The target is Coenzyme PQQ synthesis protein D from Ktedonobacterales.

Target sequence: MKEEQNILTDTSFPRLALKARVQIDKVTGQPILLYPEGVLLLNETGAAIVRLCDGSRSLLQIVEELSLQYRQSPAQIQPEIARYLVLLYRHSLLEIESSEFPSFH

Starting minibinder sequence: MSESEESLFSNADAYKLAEEFYEASQEYLEEYKEDEESDEESVEEAEKAYKRFKKAVEEALEAGDYARAIRIAKRYARRLD

Every structure and binding outcome described here is a computational prediction, not a measurement.

## Variant 1: Asp35→Glu/Ala77→Ser

The binder's Asp35, in a loop, forms a salt bridge with target Arg21 and a hydrogen bond with Gln23. Ala77, in the binder's C-terminal tail, only grazes target Val39 and Leu41.

With both replacements, the binder is predicted to bind worse, so the starting design remains the current lead. No reliable pose emerges. The longer glutamate may misplace its charge, though the serine could also be responsible.

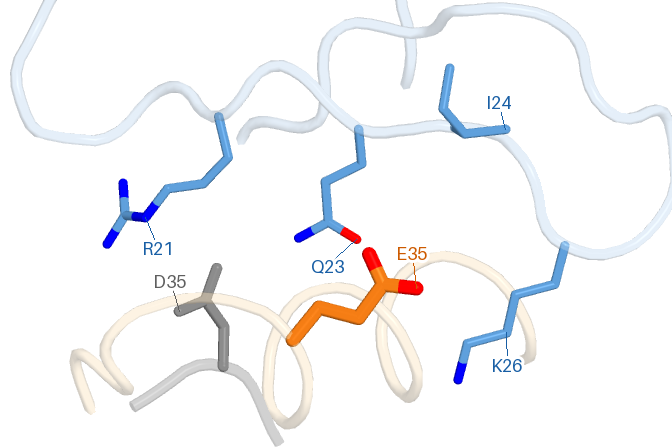
Asp35→Glu overlaid on the earlier pose, with the old side chain gray, the new one orange, and target residues, including Arg21 and Gln23, blue. Only one of the repeated predictions is pictured each time, with dashes for its possible hydrogen bonds; some don't hold up in repeat predictions, and the text doesn't count them.

## Variant 2: Tyr32→Phe/Arg78→Ile

Tyr32, on the binder's first helix, hydrogen-bonds to the backbone of target Lys19 and rests against Leu34, Tyr35 and Pro36. In the tail, Arg78 hydrogen-bonds to target Tyr35 and pairs its backbone with those of Val39 and Leu41.

This variant is predicted to bind worse than the current lead, and its placement is uncertain. Phenylalanine lacks the hydrogen-bonding hydroxyl, while branched isoleucine might disturb the tail's pairing; either could explain the loss.

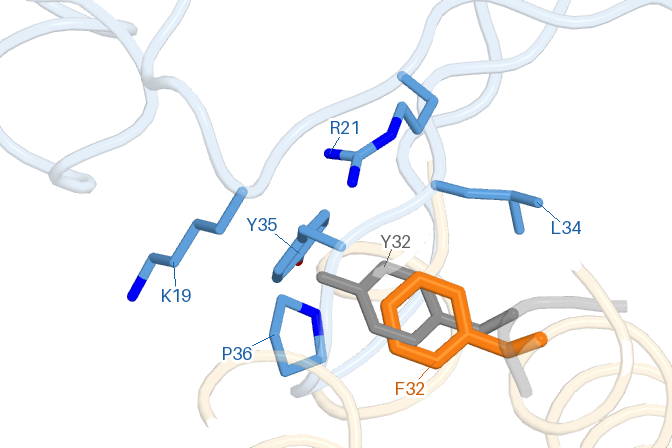
Tyr32→Phe superimposed on the earlier pose, beside target Lys19, Leu34, Tyr35 and Pro36.

## Variant 3: Arg79→Pro

Arg79, in the binder's tail, lies against target Leu41. Replacing it with proline gives a design that is predicted to bind worse, and the current lead stands.

Proline removes a charge and restricts the backbone, but without a dependable pose it is unclear why this sequence suffers.

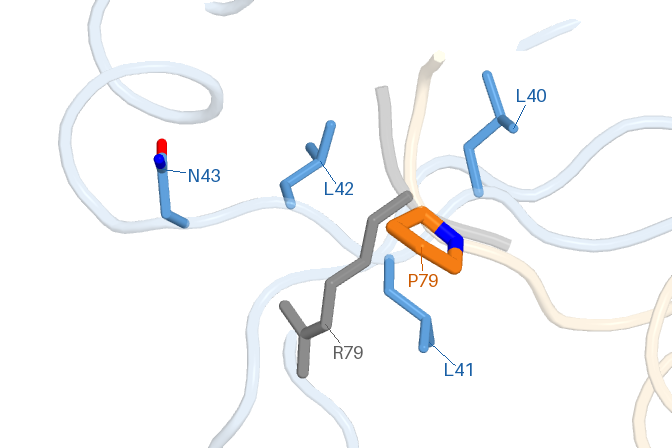
Arg79→Pro near target Leu40 and Leu41.

## Variant 4: Ala24→Arg/Glu31→Asp

Both positions sit on the binder's first helix. Ala24 has no lasting contact with the target, and Glu31 only brushes target Lys26 and Leu34.

The pair is predicted to bind better and becomes the current lead. Arg24 forms a salt bridge with target Asp25 and leans on Val27, while Asp31 forms one with target Lys26. Binder Tyr28 stops packing against Asp25. Matching these neighboring, opposite target charges probably supplies the gain, although each replacement's share is unknown.

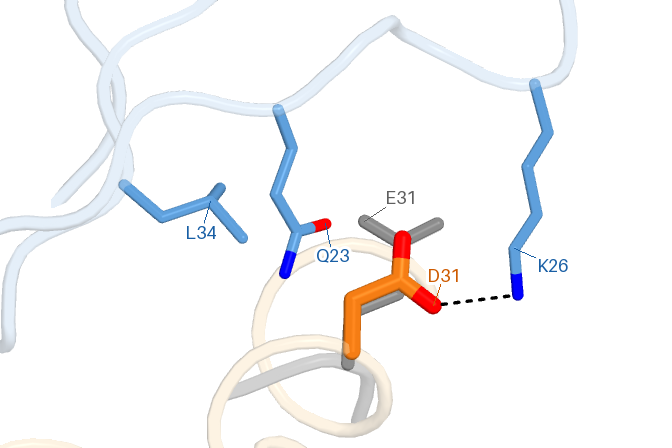
Glu31→Asp with target Gln23, Lys26 and Leu34.

## Variant 5: Glu27→Lys

Glu27, on the same helix, makes glancing contact with target Lys26 and Val27. With its charge reversed, the binder is predicted to bind about as well as the current lead, so glutamate stays.

Lys27 settles against target Val27 as binder Arg24 loses that contact. Binder Tyr28 regains its packing with target Asp25, but binder Tyr32 leaves target Arg21. These exchanges may simply cancel.

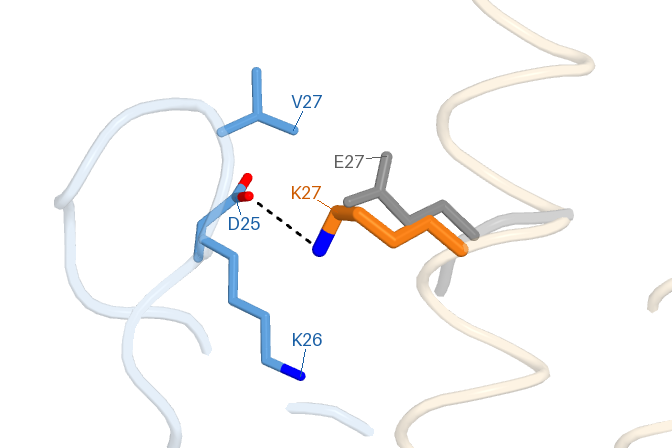
Glu27→Lys alongside target Asp25, Lys26 and Val27.

## Variant 6: Glu45→Lys

From the binder's second helix, Glu45 forms a salt bridge with target Lys19 and touches Pro36, but also sits near the like charge of target Glu37.

Predicted binding is essentially unchanged, and the replacement is not kept. Lys45 only skims Pro36, while the binder's Tyr28 and Tyr32 change contacts as in the previous variant. Losing the salt bridge is plausibly offset by relieving the repulsion: between opposite target charges, neither sign has a clear advantage.

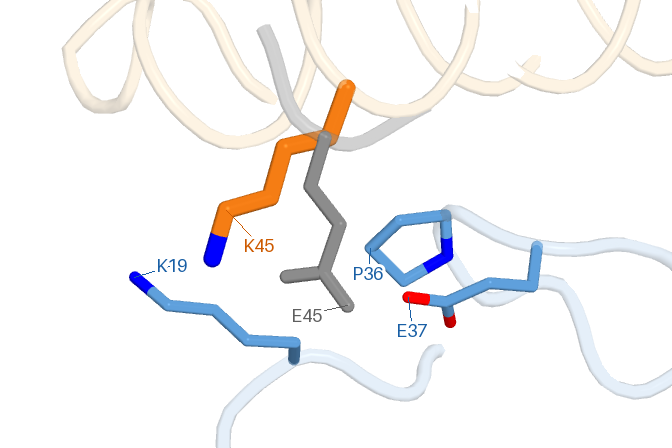
Glu45→Lys near target Lys19, Pro36 and Glu37.

## Variant 7: Tyr28→Phe/Tyr76→His

Tyr28, on the first helix, hydrogen-bonds to target Asp25 and covers the hydrophobic Ile32, Leu34 and Val39. Tyr76, on the third, contacts target Glu37 and Gly38 and shares a backbone hydrogen bond with Val39.

The variant is predicted to bind about equally well, leaving the current lead in place. Phe28 keeps the hydrophobic contacts, and His76 keeps Gly38 and the backbone bond. Ring packing and backbone pairing therefore seem to matter more here than either hydroxyl.

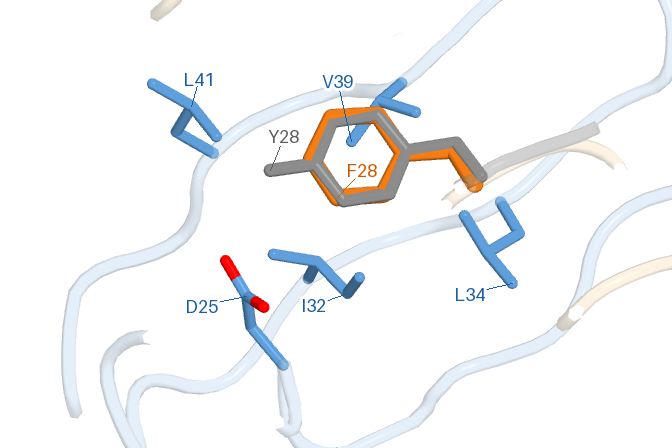
Tyr28→Phe among target Asp25, Ile32, Leu34 and Val39.

## Variant 8: Ser38→Asp/Glu45→Asp

The binder's loop residue Ser38 hydrogen-bonds to target Arg21, and its Glu45 reaches target Lys19 and Pro36. With aspartate at both positions, the design is predicted to bind worse and is dropped.

Its new contacts cannot be assigned with confidence. Since position 45 has already given up its salt bridge harmlessly, a possible cause is Asp38 crowding more negative charge into an acidic binder loop, but the two effects are not separated.

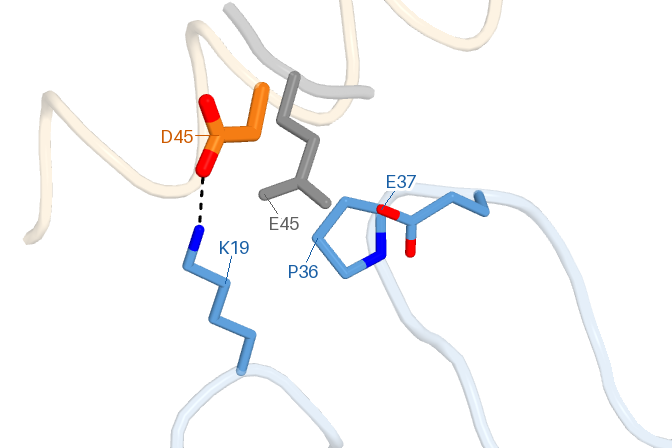
Glu45→Asp with target Lys19, Pro36 and Glu37.

## Variant 9: Arg24→Val

In the current lead, Arg24 pairs with target Asp25 and lies against Val27. The valine variant is predicted to bind worse, so arginine is retained.

No trustworthy pose is available, but a short, uncharged side chain cannot make the salt bridge. This suggests that arginine's reach and charge contribute to the interface.

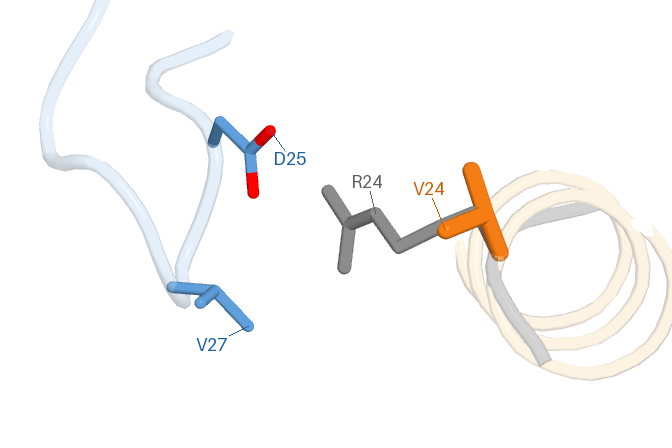
Arg24→Val beside target Asp25 and Val27.

## Variant 10: Tyr32→His/Phe53→Tyr

Binder Tyr32 bonds to the backbone of target Lys19 and nestles among Arg21, Leu34, Tyr35 and Pro36. Phe53, on the second helix, hardly reaches target Glu37.

Together these replacements yield a binder predicted to bind far worse, with no well-defined pose, and neither is kept. Histidine may be too short to reproduce tyrosine's contacts. Both variants that remove Tyr32 fare poorly, which points to its importance, although each carries a second replacement.

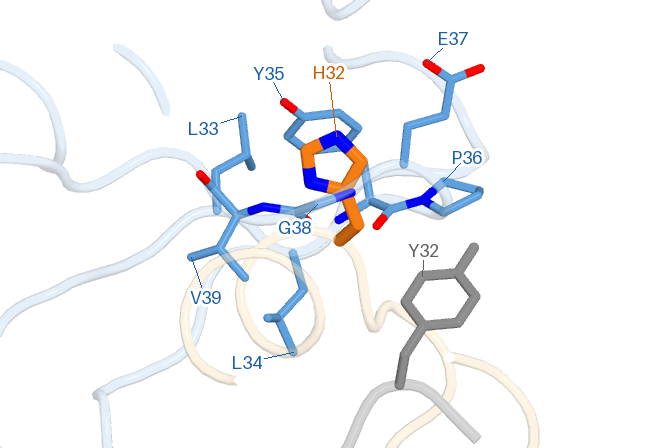
Tyr32→His laid onto the earlier pose, near target Leu34, Tyr35 and Pro36.

## Variant 11: Ser38→Ile/Asp81→Asn

Binder Ser38 offers a hydrogen bond to target Arg21, whereas Asp81, the binder's last residue, has no stable partner on the target.

This combination is predicted to bind better and takes over as the current lead. Ile38 packs against target Lys19 and Arg21, and Asn81 lightly touches target Leu87. Binder Tyr28 again packs against Asp25, while binder Tyr32 leaves Arg21. Lysine and arginine have hydrocarbon stems that may suit isoleucine, though removing a negative charge from the tail could also help.

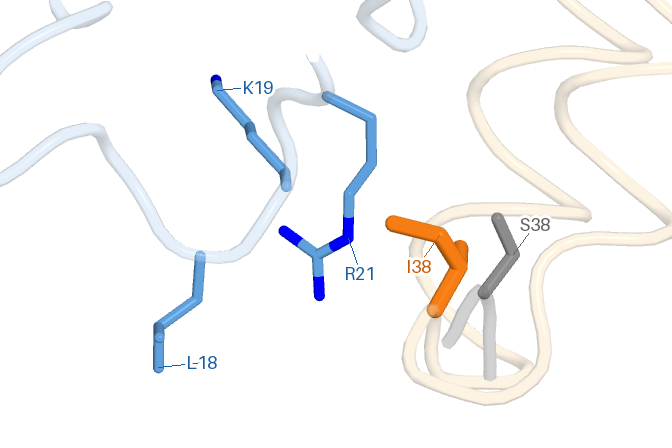
Ser38→Ile with target Leu18, Lys19 and Arg21.

## Variant 12: Glu37→Ser/Leu80→Met

The binder's own Glu37, in a loop, holds target Arg21 through a salt bridge and a backbone hydrogen bond. In the tail, Leu80 contacts target Leu40, Leu87 and His91.

The result is predicted to bind much like the current lead and is not adopted. Ser37 keeps the backbone bond and trades the salt bridge for a hydrogen bond. Met80 keeps Leu40 and Leu87, exchanging His91 for Tyr84 and Leu88. Both appear to offer comparable substitutes for the contacts they remove.

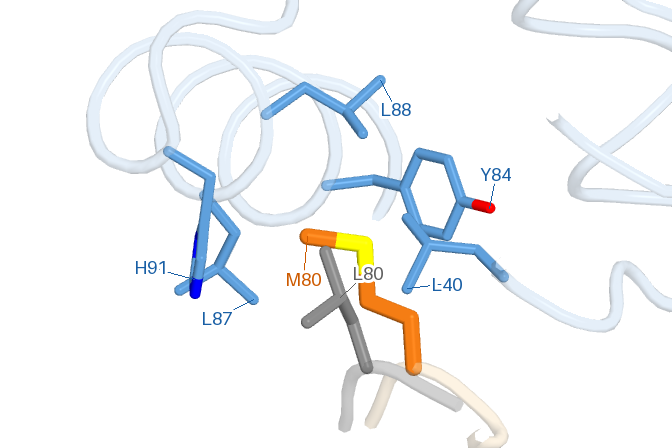
Leu80→Met amid target Leu40, Tyr84, Leu87, Leu88 and His91.

## Variant 13: Asp35→Pro

Binder Asp35 rests against target Arg21 and forms a salt bridge with it. With proline here, the design is predicted to bind far worse, so aspartate stays.

The variant cannot be placed reliably. Proline removes the charge and may also distort the loop. Alongside the earlier loss involving Glu35, this suggests a preference for a short acidic side chain.

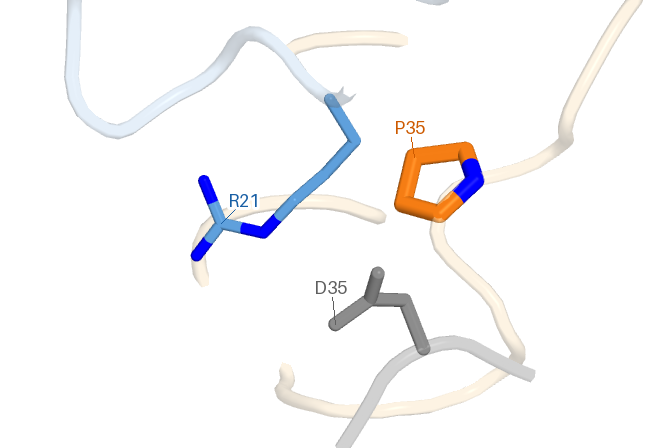
Asp35→Pro overlaid on the earlier pose next to target Arg21.

## Variant 14: Arg78→Tyr

Binder Arg78 now engages the target through backbone hydrogen bonds to Val39 and Leu41. The tyrosine variant is predicted to bind far worse and is discarded.

Tyr78 loses those bonds and retains only faint contact with Val39. Its bulky ring probably keeps the tail from lying along the target strand. Even a contact made by the backbone can depend on the side chain.

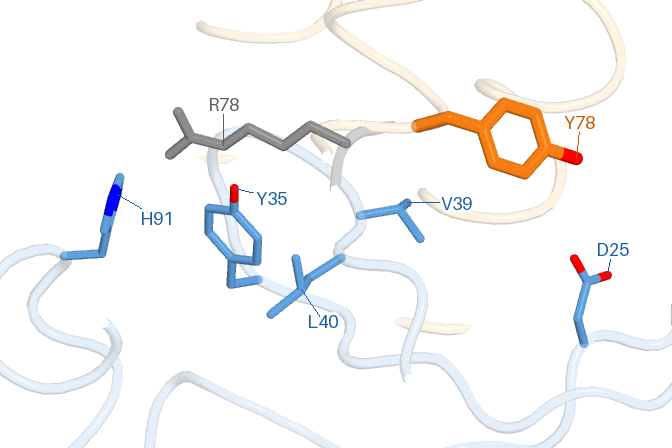
Arg78→Tyr with target Tyr35, Val39 and Leu40.

## Variant 15: Arg79→Pro

Binder Arg79 still lies against target Leu41. The replacement from variant 3 is now made in a lead carrying Arg24, Asp31, Ile38 and Asn81.

This time the design is predicted to bind better, and it becomes the current lead. Pro79 only grazes target Leu40 and Leu41, but neighboring Leu80 gains packing against target Tyr84 and Leu88. Proline may steer Leu80 into that hydrophobic patch. The reversal shows that a replacement's effect depends on the rest of the sequence, though which earlier change matters is unresolved.

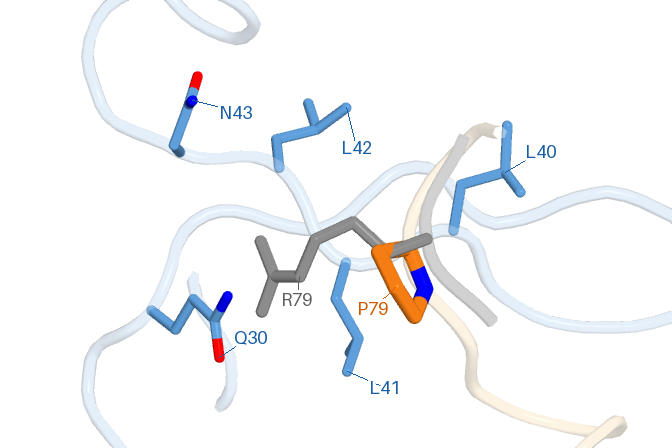
Arg79→Pro alongside target Gln30, Leu40 and Leu41.

## Variant 16: Ser42→Asp

Ser42, on the binder's second helix, has marginal contact with target Lys19 and Pro36. Predicted binding is worse with aspartate, and the current lead is unchanged.

Asp42 packs against Lys19 without forming a salt bridge. The contacts do not explain the loss.

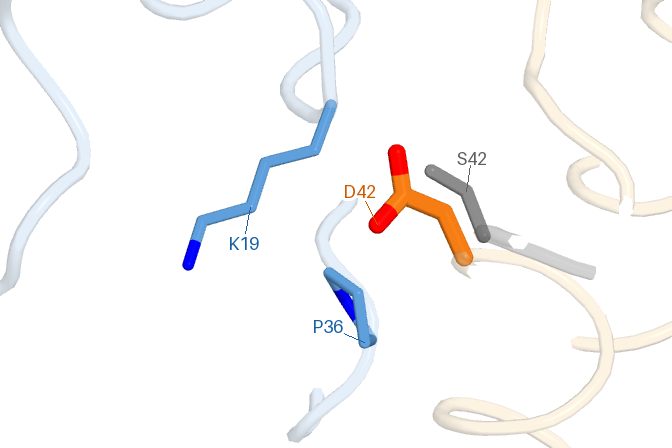
Ser42→Asp near target Lys19 and Pro36.

## Variant 17: Glu37→Leu/Arg78→Glu

Binder Glu37 forms a salt bridge with target Arg21. Binder Arg78 pairs with the backbone of target Val39 and Leu41 and also touches Leu40.

The variant is predicted to bind neither better nor worse, and is not carried forward. Leu37 packs against Arg21, while Glu78 loses Leu40 but preserves the backbone bonds. Position 78 apparently accepts either charge as long as that pairing survives.

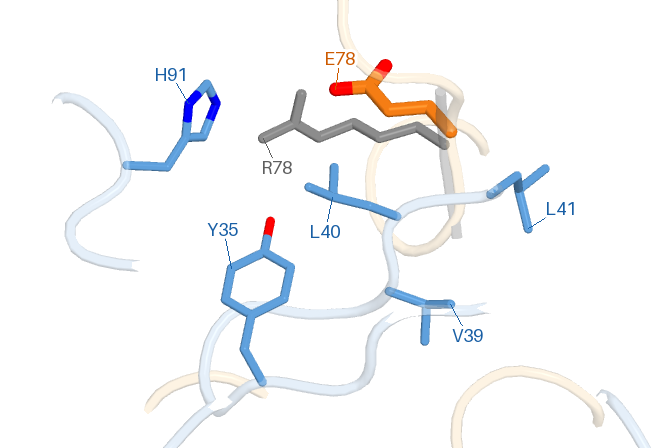
Arg78→Glu beside target Val39, Leu40 and Leu41.

## Variant 18: Phe21→Leu

Phe21, on the binder's first helix, makes no persistent contact with the target. With leucine, the binder is predicted to bind better, making this the current lead.

Leu21 makes no steady contact either, but binder Asp35 regains its hydrogen bond to target Gln23. The effect is presumably indirect, perhaps a small adjustment in how the helix sits.

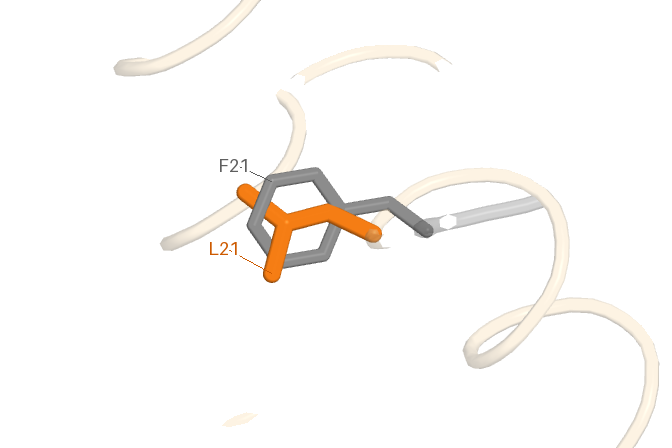
Phe21→Leu, with no target residue close enough to be drawn.

## What the predictions favor

The best design combines Phe21→Leu/Ala24→Arg/Glu31→Asp/Ser38→Ile/Arg79→Pro/Asp81→Asn. It is predicted to bind far better than the starting design, with a confidently modelled interface.

Final sequence: MSESEESLFSNADAYKLAEELYERSQEYLEDYKEDEEIDEESVEEAEKAYKRFKKAVEEALEAGDYARAIRIAKRYARPLN

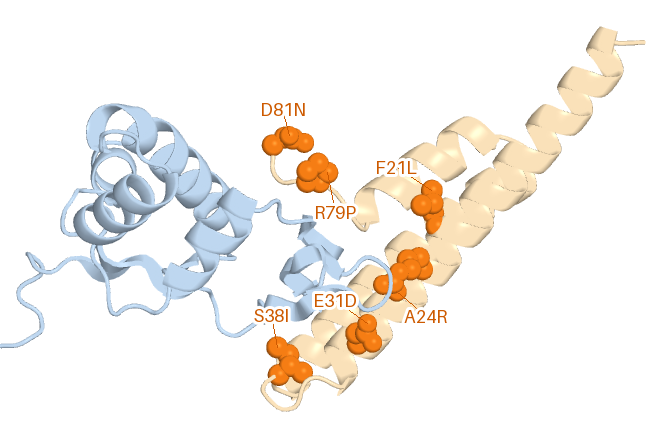
The final complex, with the target pale blue, the binder pale orange, and side chains that differ from the start as orange spheres.

On the binder's first helix, the predictions favor an aromatic ring at position 28 over target Ile32, Leu34 and Val39, and tyrosine at 32 to reach the backbone of target Lys19. Beside these, a long positive side chain at 24 and aspartate at 31 complement target Asp25 and Lys26.

In the following loop, they favor aspartate at 35 facing target Arg21 and Gln23, and possibly a hydrophobic residue at 38 against target Lys19 and Arg21. Binder positions 27, 37 and 45 appear more tolerant.

Near the C-terminus, the favored arrangement pairs the backbone of positions 76 and 78 with the target strand at Val39 and Leu41. A hydrophobic residue at 80 meets target Leu40, Tyr84, Leu87 and Leu88, helped by proline at 79 only in a suitable sequence background.

The predictions argue against proline at binder position 35, tyrosine at 78, valine at 24 and aspartate at 42, and, less directly, against giving up Tyr32.